A histidine, carried on a beta strand beside methionines, alanines and a glycine-rich loop, marked the binding site on the target, a DUF2141 domain-containing protein from Aquimonas. The sequence used may represent a single domain.

Target sequence: MSMSTAFRPRVRIAAVAAALFASSFASAGTLEVEITDIRSTEGQLMVAVHGSTGGWDGKGEPAAAQLHSPTGDTAVLRFEGLAPGSYAVQVMHDQNGNGKLDANFMGMPIEGYGFSNNPEVMRKATFDEARIELVEAGTRIQLRLR

Starting design, a helical minibinder of 72 residues: MEEYLRRKRAEALDLYEKAGPKNKDKVGELLSMALDTIREMKENINGDPDVMDDLGYKLNVITDVMYALVRQ

Structure prediction before any mutation:
């Protein structure tokens, strides 16, 4: 009866160890992102959080990211487990679910997009323009889609 | 530009390969979106640079979400 072989319990021991490591990370903060001016409940919001200019510029992994199916003209997303520090957030609404940007008469996309700190630029914001500060107690920001 | 798009395609395919069974279907949908975005960028390589910049931003956010799902 090999249930007592017990073991493949290396897996269980690893799971226990992982739980203990999760406890060790208790000093992380939560970033709450309120996204407003959502124009449609079609498709998905793609939301990425970066803690560095390199990652923001496509040269590294994000700190966190989520897909969110909007249910109204606002959404609130929570990113837990982030160390306090500087971050920038990018949101893009793929309204068609087809993966393509629709363009208006001037060749500009009509899909919703936005950056933290709501900078007024007609290009991707720089990390510094979009920068917000996450504190240990948690930080909430509002990001308007354009 | 062609080399950048080749690298992004390889990155997205690698992320799909690494995705665990929980998220494989979602990462597969994102891979399809990334490949479509890359194709659109190739079609616009001599087009409006603002459109190309927006497509590049979209491609990067797609791969960012793929990274997050693979890490789960």
């Amino acid at each position: 009866m090999s249930m007592s072989t017990a073991f493949r319990p290396r897996v269980r021991i690893a799971a226990v160890a992982a739980a203990l490591f999760a406890s060790s990370f208790a000093s992380a903060g939560t970033l709450e992102v309120e996204i407003t001016d959502i124009r449609s409940t079609e498709g998905q919001l793609m939301v990425a959080v970066h803690g560095s200019t390199g990652g923001w510029d496509g040269k590294g992994e994000p700190a966190a990211a989520q897909l969110h199916s909007p249910t109204g003209d606002t959404a609130v997303l929570r990113f837990e487990g982030l160390a306090p520090g500087s971050y920038a957030v990018q949101v893009m609404h793929d309204q068609n679910g087809n993966g393509k940007l629709d363009a208006n008469f001037m060749g500009m996309p009509i899909e919703g997009y936005g950056f933290s700190n709501n900078p007024e630029v007609m290009r991707k914001a720089t990390f510094d323009e979009a920068r917000i500060e996450l504190v240990e107690a948690g930080t909430r920001i509002q990001l308007r889609l354009r | 530009m062609e080399e950048y798009l080749r690298r992004k395609r390889a990155e997205a395919l690698d992320l799909y390969e690494k995705a665990g069974p929980k998220n494989k279907d979602k990462v597969g949908e994102l891979l399809s979106m990334a490949l479509d975005t890359i194709r659109e960028m190739k079609e616009n390589i001599n087009g409006d640079p603002d459109v190309m910049d927006d497509l590049g931003y979209k491609l990067n956010v797609i791969t960012d979400v793929m990274y997050a799902l693979v890490r789960q």

Nothing was measured in the laboratory; every structure and every effect on binding came from computational prediction.

The starting design bound mainly through helix 3. Its Val61, Ile62 and Val65 lay against target Met46, its Asp64 hydrogen-bonded to target His50, and helix 2 added Leu30 and Met33 alongside. All changes were made in the binder, and each variant was built on and compared with the current lead, initially the starting design.

Met33Tyr, in helix 2, gave a predicted loss. Methionine had rested against target Met46 and Asp94, whereas tyrosine hydrogen-bonded to the backbone of target Gly97 and touched Gly99. The new bond apparently did not repay the packing given up, and the change was dropped.

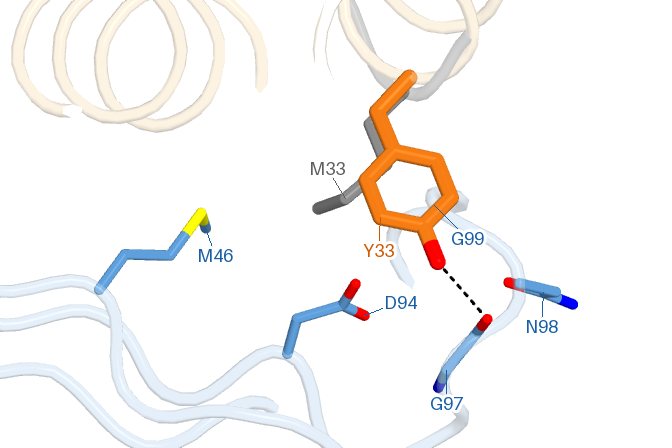
Met33Tyr near target Met46, Asp94, Gly97 and Gly99, with the old side chain in gray, the new one in orange and target residues in blue. In every panel, a dashed line is a polar contact in that particular model; the description keeps to bonds found in a majority of the models.

Arg7Trp, in helix 1, improved the modelled interface. Arginine had made no lasting contact, but tryptophan lay against target Lys59. The binder shifted, bringing its Tyr4 against the same lysine and its Lys8 into a hydrogen bond with the backbone of target Gly58. An aromatic ring can cover a lysine's hydrocarbon stem without repelling its charge, which may have drawn helix 1 onto this loop. This variant became the current lead.

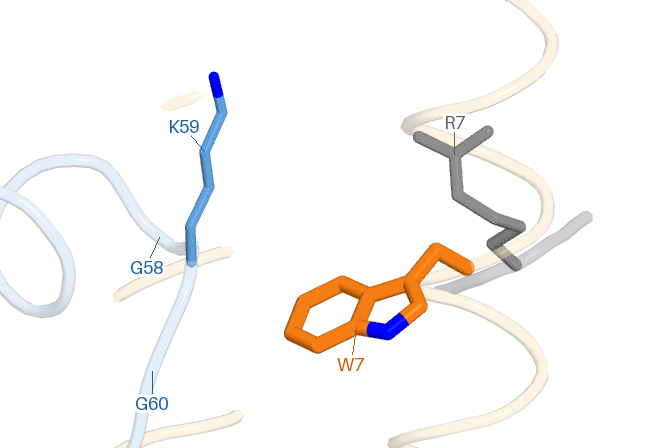
Arg7Trp beside target Gly58, Lys59 and Gly60.

Trp7Phe with Lys8Glu produced a large predicted loss and was discarded. Neither new residue held on to the target, the binder moved, and its Tyr4 also left target Lys59. The smaller ring may have lacked reach, and glutamate cannot donate a hydrogen bond to a backbone carbonyl, but the two effects were not separated.

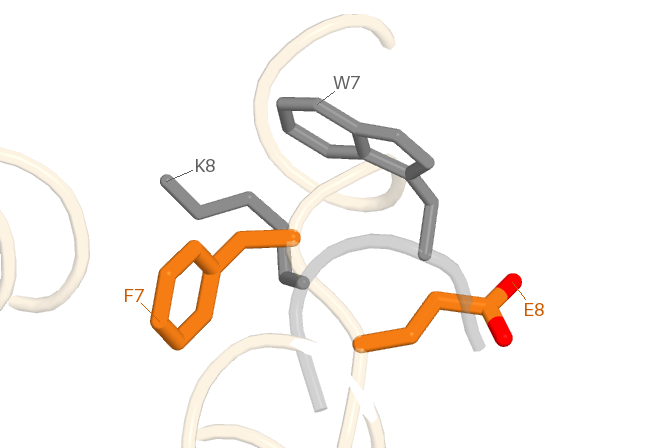
Trp7Phe and Lys8Glu, with the old binder laid onto the new pose and no target residue near enough to draw.

The Lys8Gly variant was expected to be a weaker binder than the current lead. The bond to target Gly58 disappeared, and in the shifted pose binder Tyr4 and Trp7 both parted from target Lys59. Lys8, which was retained, therefore seemed to help hold its aromatic neighbors on the loop.

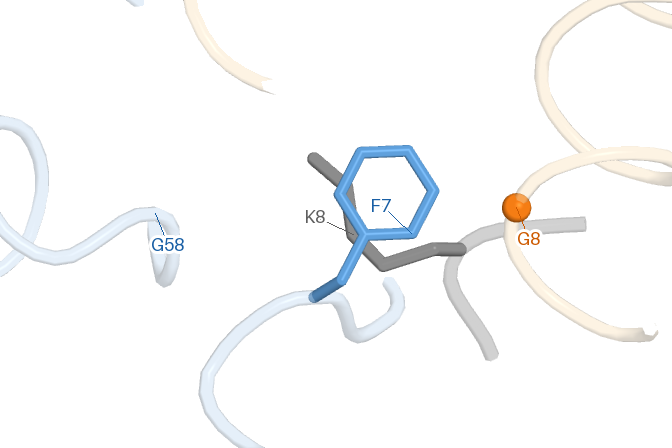
Lys8Gly with target Gly58 and Phe7.

With Asp64Met, in helix 3, the modelled interface deteriorated sharply, and the binder could not be placed reliably. Aspartate had fitted against target Ala48, His50 and Pro62, hydrogen-bonding to His50 and Gln90. Methionine is longer and nonpolar, so it probably suited neither the space nor these polar partners, and it was not kept.

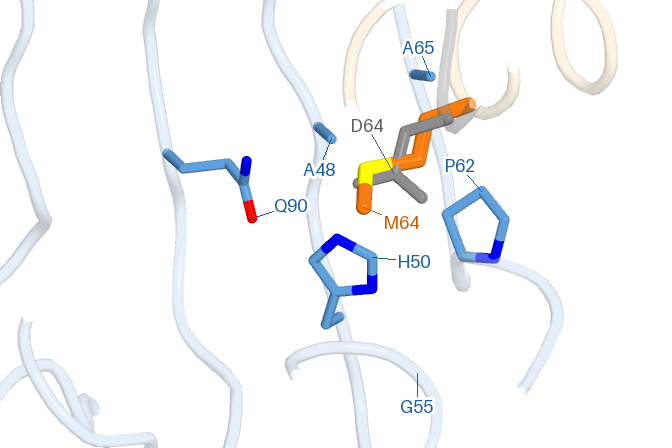
Asp64Met among target Ala48, His50, Pro62 and Gln90.

Asp64Asn combined with Ala68Lys also brought a large predicted loss and left the binding mode uncertain. Asparagine preserves the size of aspartate but alters its hydrogen bonding toward target His50, while lysine put a long, charged chain where a methyl group had met target Ala65. Either could have been responsible, and both were dropped.

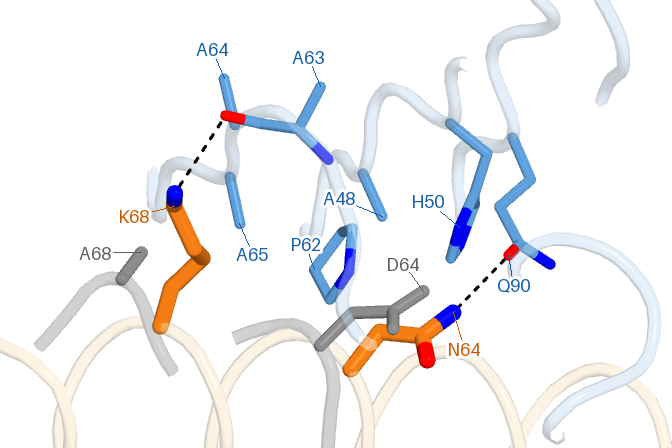
Asp64Asn and Ala68Lys near target His50, Pro62 and Ala65.

Leu69Glu, late in helix 3, left the modelled interface essentially unchanged. Leucine had leaned on target Leu67, which glutamate only grazed, and binder Lys26 lost touch with it too. Binder Lys58 meanwhile gained a bond to the backbone of target Gly99. The leucine contact appeared dispensable, but the current lead stood.

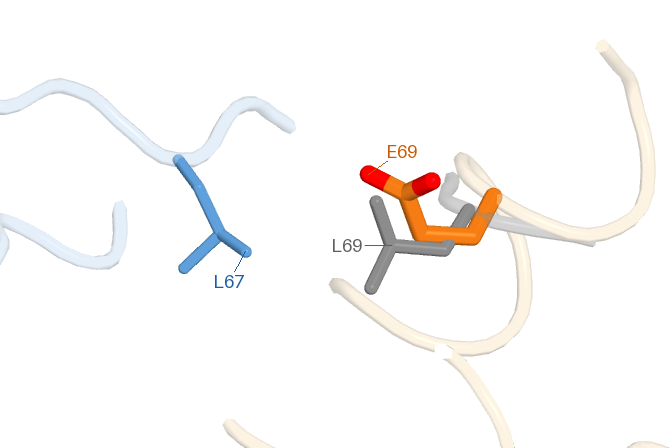
Leu69Glu beside target Leu67.

A predicted loss followed Arg71Asn, at the end of helix 3. Arginine had formed a salt bridge with target Glu61 and a hydrogen bond to the backbone of Pro62. Asparagine, shorter and neutral, kept neither, and a new bond from binder Tyr67 to target Glu61 evidently did not compensate. Arginine stayed.

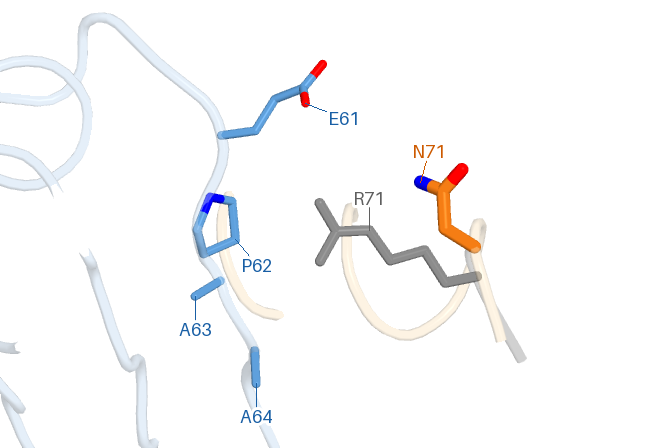
Arg71Asn near target Glu61 and Pro62.

Glu29Asp, in helix 2, made no appreciable predicted difference and was not adopted. Glutamate had only brushed target Asn98, so the shorter aspartate, which had no lasting contact, probably gave up little.

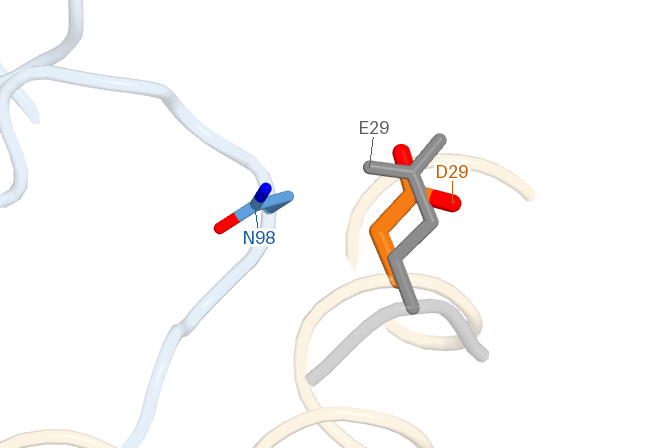
Glu29Asp near target Asn98.

Asn60His, in helix 3, was expected to make a much weaker binder and was rejected. Asparagine had sat against target Gly58, while histidine made only glancing contact with target Asp57, Gly58 and Lys124. The binder shifted, and its Tyr4, Trp7 and Lys8 all left the loop, suggesting that the bulkier ring disturbed the seating of helix 1.

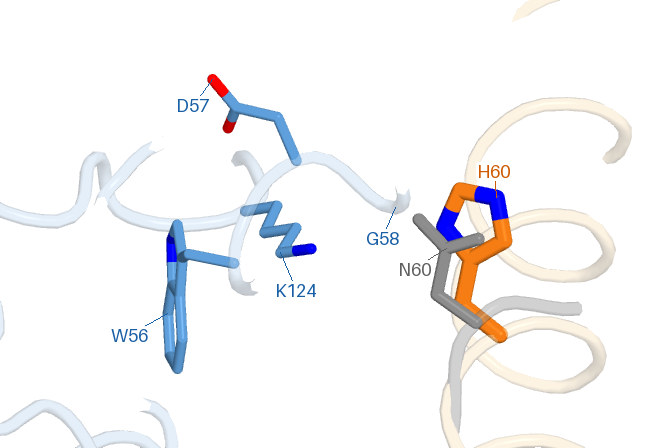
Asn60His near target Asp57, Gly58 and Lys124.

Asp53Glu together with Lys58Gln, both in helix 3, yielded a predicted gain. Aspartate had been out of contact, whereas the longer glutamate just reached target Arg123 and Lys124, whose positive charges complement it. Lysine had lain against target Met92, Leu101 and Phe105, and glutamine kept the Met92 contact. Removing a charge from these nonpolar surroundings may have helped, but neither change was tested alone. Both passed into the current lead.

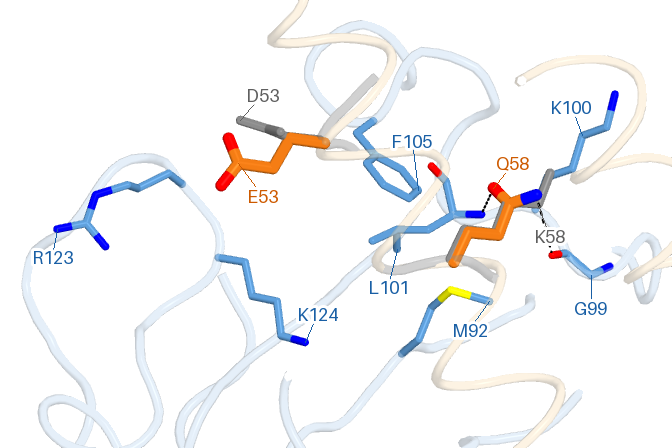
Lys58Gln and Asp53Glu with target Met92, Leu101, Phe105, Arg123 and Lys124.

Asn60Arg caused a large predicted loss. Arginine still met target Gly58, but it brought a positive charge close to target Lys124, and binder Tyr4 and Lys8 lost their hold on the loop. Repulsion may have contributed, although the similar result with histidine pointed to bulk as the shared problem. Asparagine was retained.

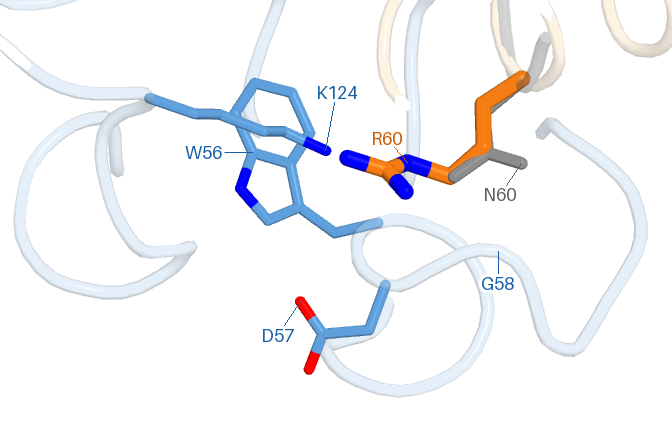
Asn60Arg near target Gly58 and Lys124.

Under Glu40Arg and Ala68Ile, the modelled interface deteriorated markedly. In helix 2, arginine skimmed target Gly107 where glutamate had made no persistent contact. In helix 3, isoleucine touched target Ala64 as well as Ala65, the alanine's partner. The added contacts did not explain the loss; crowding at position 68 or the charge reversal at 40 remained possible. Neither change was kept.

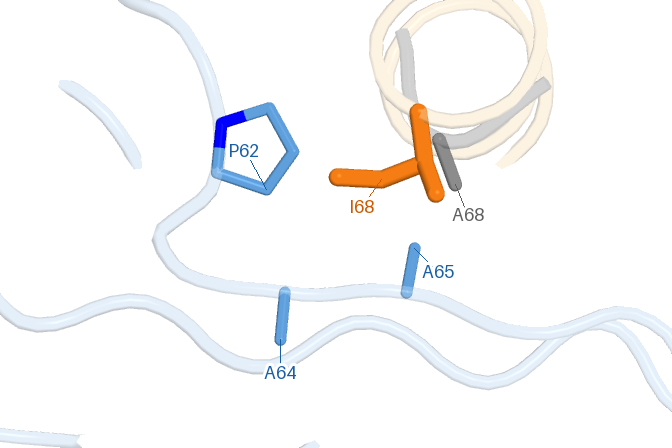
Ala68Ile against target Pro62, Ala64 and Ala65.

Met33Tyr, repeated on the current lead, was predicted to be about neutral and was not adopted. Methionine now lay against target Asn98 and Gly99, and tyrosine preserved both contacts while bonding to the backbone of target Gly97. Unlike in the starting design, there was no packing with target Met46 and Asp94 to surrender, which may explain the milder outcome.

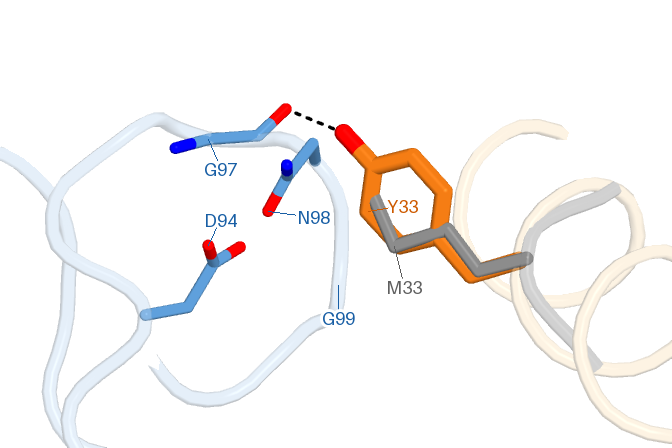
Met33Tyr beside target Gly97, Asn98 and Gly99.

The variant carrying Met33Ile and Leu69Lys was expected to be a weaker binder and was set aside. Isoleucine kept the contact with target Gly99 but lost Asn98, while lysine lay more fully against target Leu67 than leucine had. Since position 69 had tolerated a charge earlier, the shorter, branched residue at 33 was a plausible cause, though it was not isolated.

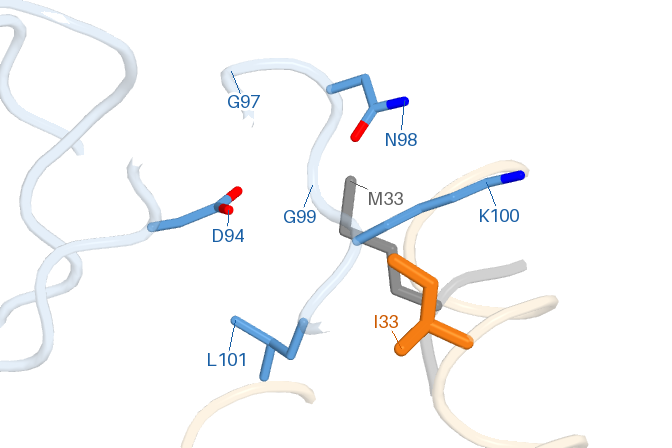
Met33Ile near target Asn98 and Gly99.

Tyr57Met, in helix 3, gave a predicted gain and entered the current lead. Tyrosine had contacted target Gln90, Tyr113, Phe115 and Lys124 and hydrogen-bonded to the backbone of Val91. Methionine kept target Phe115 and Lys124, and its own backbone bonded to target Gln90. The contacts alone did not account for the improvement, but a flexible nonpolar chain may have fitted more easily than a rigid ring.

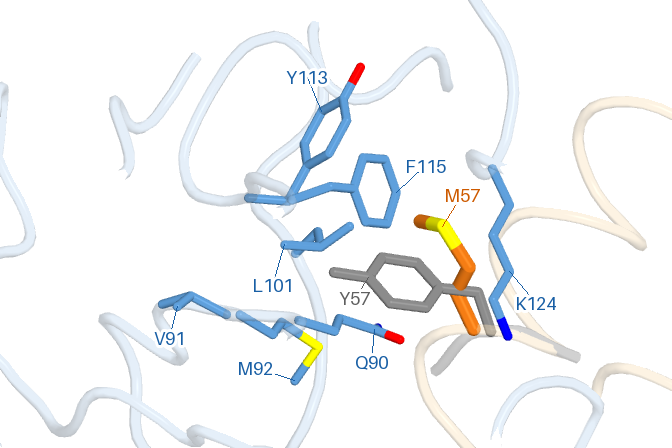
Tyr57Met among target Gln90, Val91, Tyr113, Phe115 and Lys124.

Val65Glu, in helix 3, led to a large predicted loss, with no dependable placement of the binder. Valine had covered target Met46 and Leu67. Burying a carboxylate against this hydrophobic patch would probably be costly, and valine stayed.

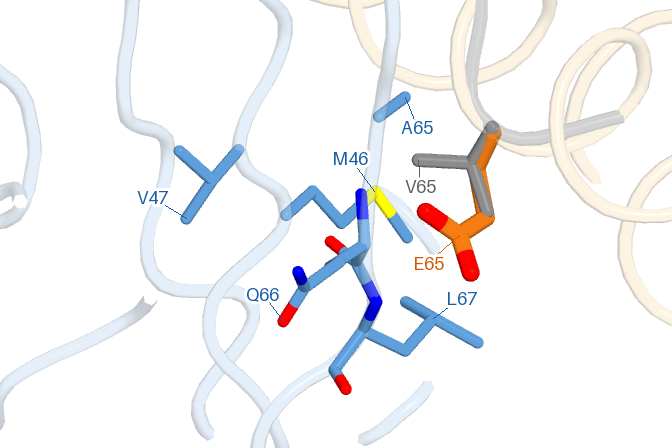
Val65Glu, laid onto the earlier design's pose, near target Met46 and Leu67.

Lys26Glu paired with Asp64Glu was expected to be a far weaker binder, and its position on the target was uncertain. Lysine, in helix 2, had rested on target Leu67, and aspartate had bonded to target His50. Glutamate at 64 kept the charge but may have been too long for the space, although the reversal at 26 could also have mattered. Both changes were discarded.

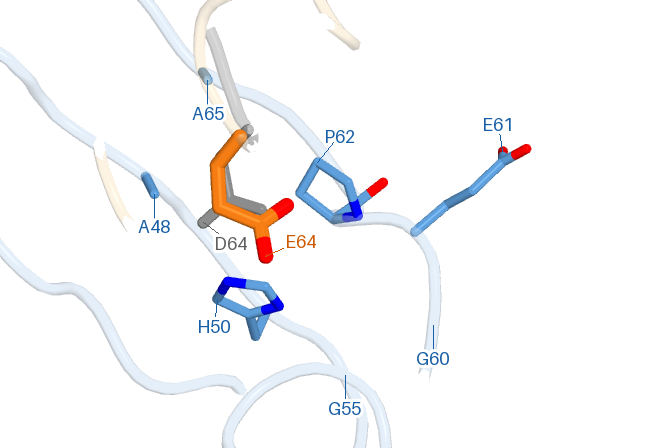
Asp64Glu near target Ala48, His50 and Pro62.

Asp64Ser left the modelled interface about as good as before and did not displace the current lead. Serine lost the contact with target Ala48 but still bonded to His50 and touched Pro62, while binder Asn60 gained bonds to the backbone of target Gly55 and Trp56. Negative charge thus appeared unnecessary at 64, provided a small side chain could engage the histidine.

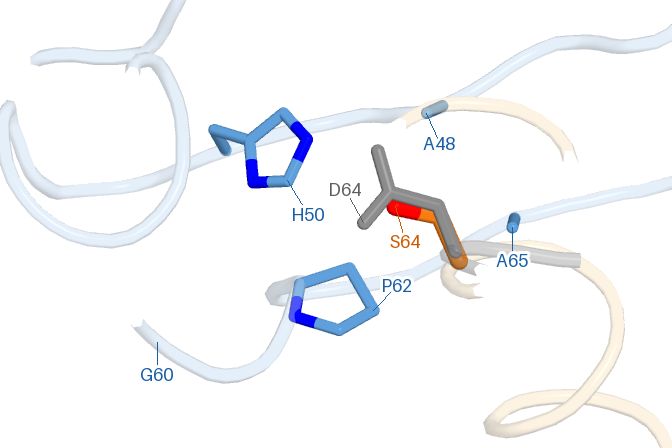
Asp64Ser near target Ala48, His50 and Pro62.

The best design overall carried Arg7Trp, Asp53Glu, Tyr57Met and Lys58Gln. Its interface was modelled with confidence and represented a large predicted gain over the start.

Final sequence: MEEYLRWKRAEALDLYEKAGPKNKDKVGELLSMALDTIREMKENINGDPDVMEDLGMQLNVITDVMYALVRQ

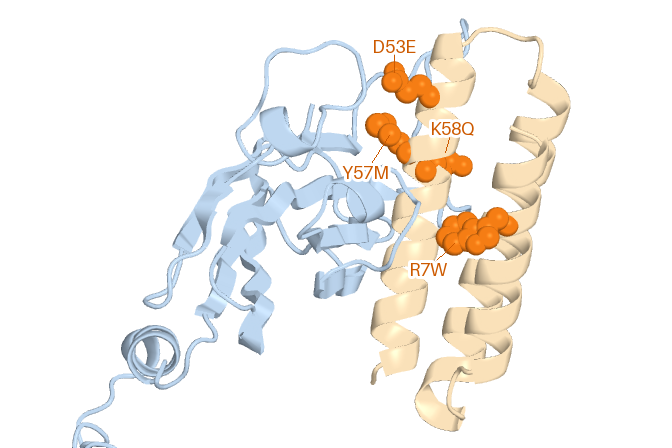
The final complex, with the target in pale blue, the binder in pale orange and the side chains that differ from the start as orange spheres.

The predictions favored a binder whose helix 3 laid nonpolar residues, Val61, Ile62 and Val65, over the patch formed by target Met46, Met92 and Leu67, although only position 65 was varied. Beside them, position 64 called for a small hydrogen-bonding partner for target His50, either aspartate or serine. Methionine was preferred to tyrosine at 57, against target Phe115 and Lys124. Glu53 and Gln58 were favored as a pair, the former meeting target Arg123 and Lys124 and the latter, in the final model, bonding to the backbone of target Gly99 and Leu101. At the edges, the models favored Arg71 for target Glu61, and Trp7 with Lys8 for the loop bearing target Gly58 and Lys59.

The predictions argued against a buried charge at binder position 65, long side chains at 64, bulky ones at 60, and removal of the lysine at 8 or the arginine at 71. Enlarging Ala68 was suspect, though it was tried only alongside other changes. Positions 29 and 69 appeared tolerant, and nothing tried at 33 was predicted to improve on methionine.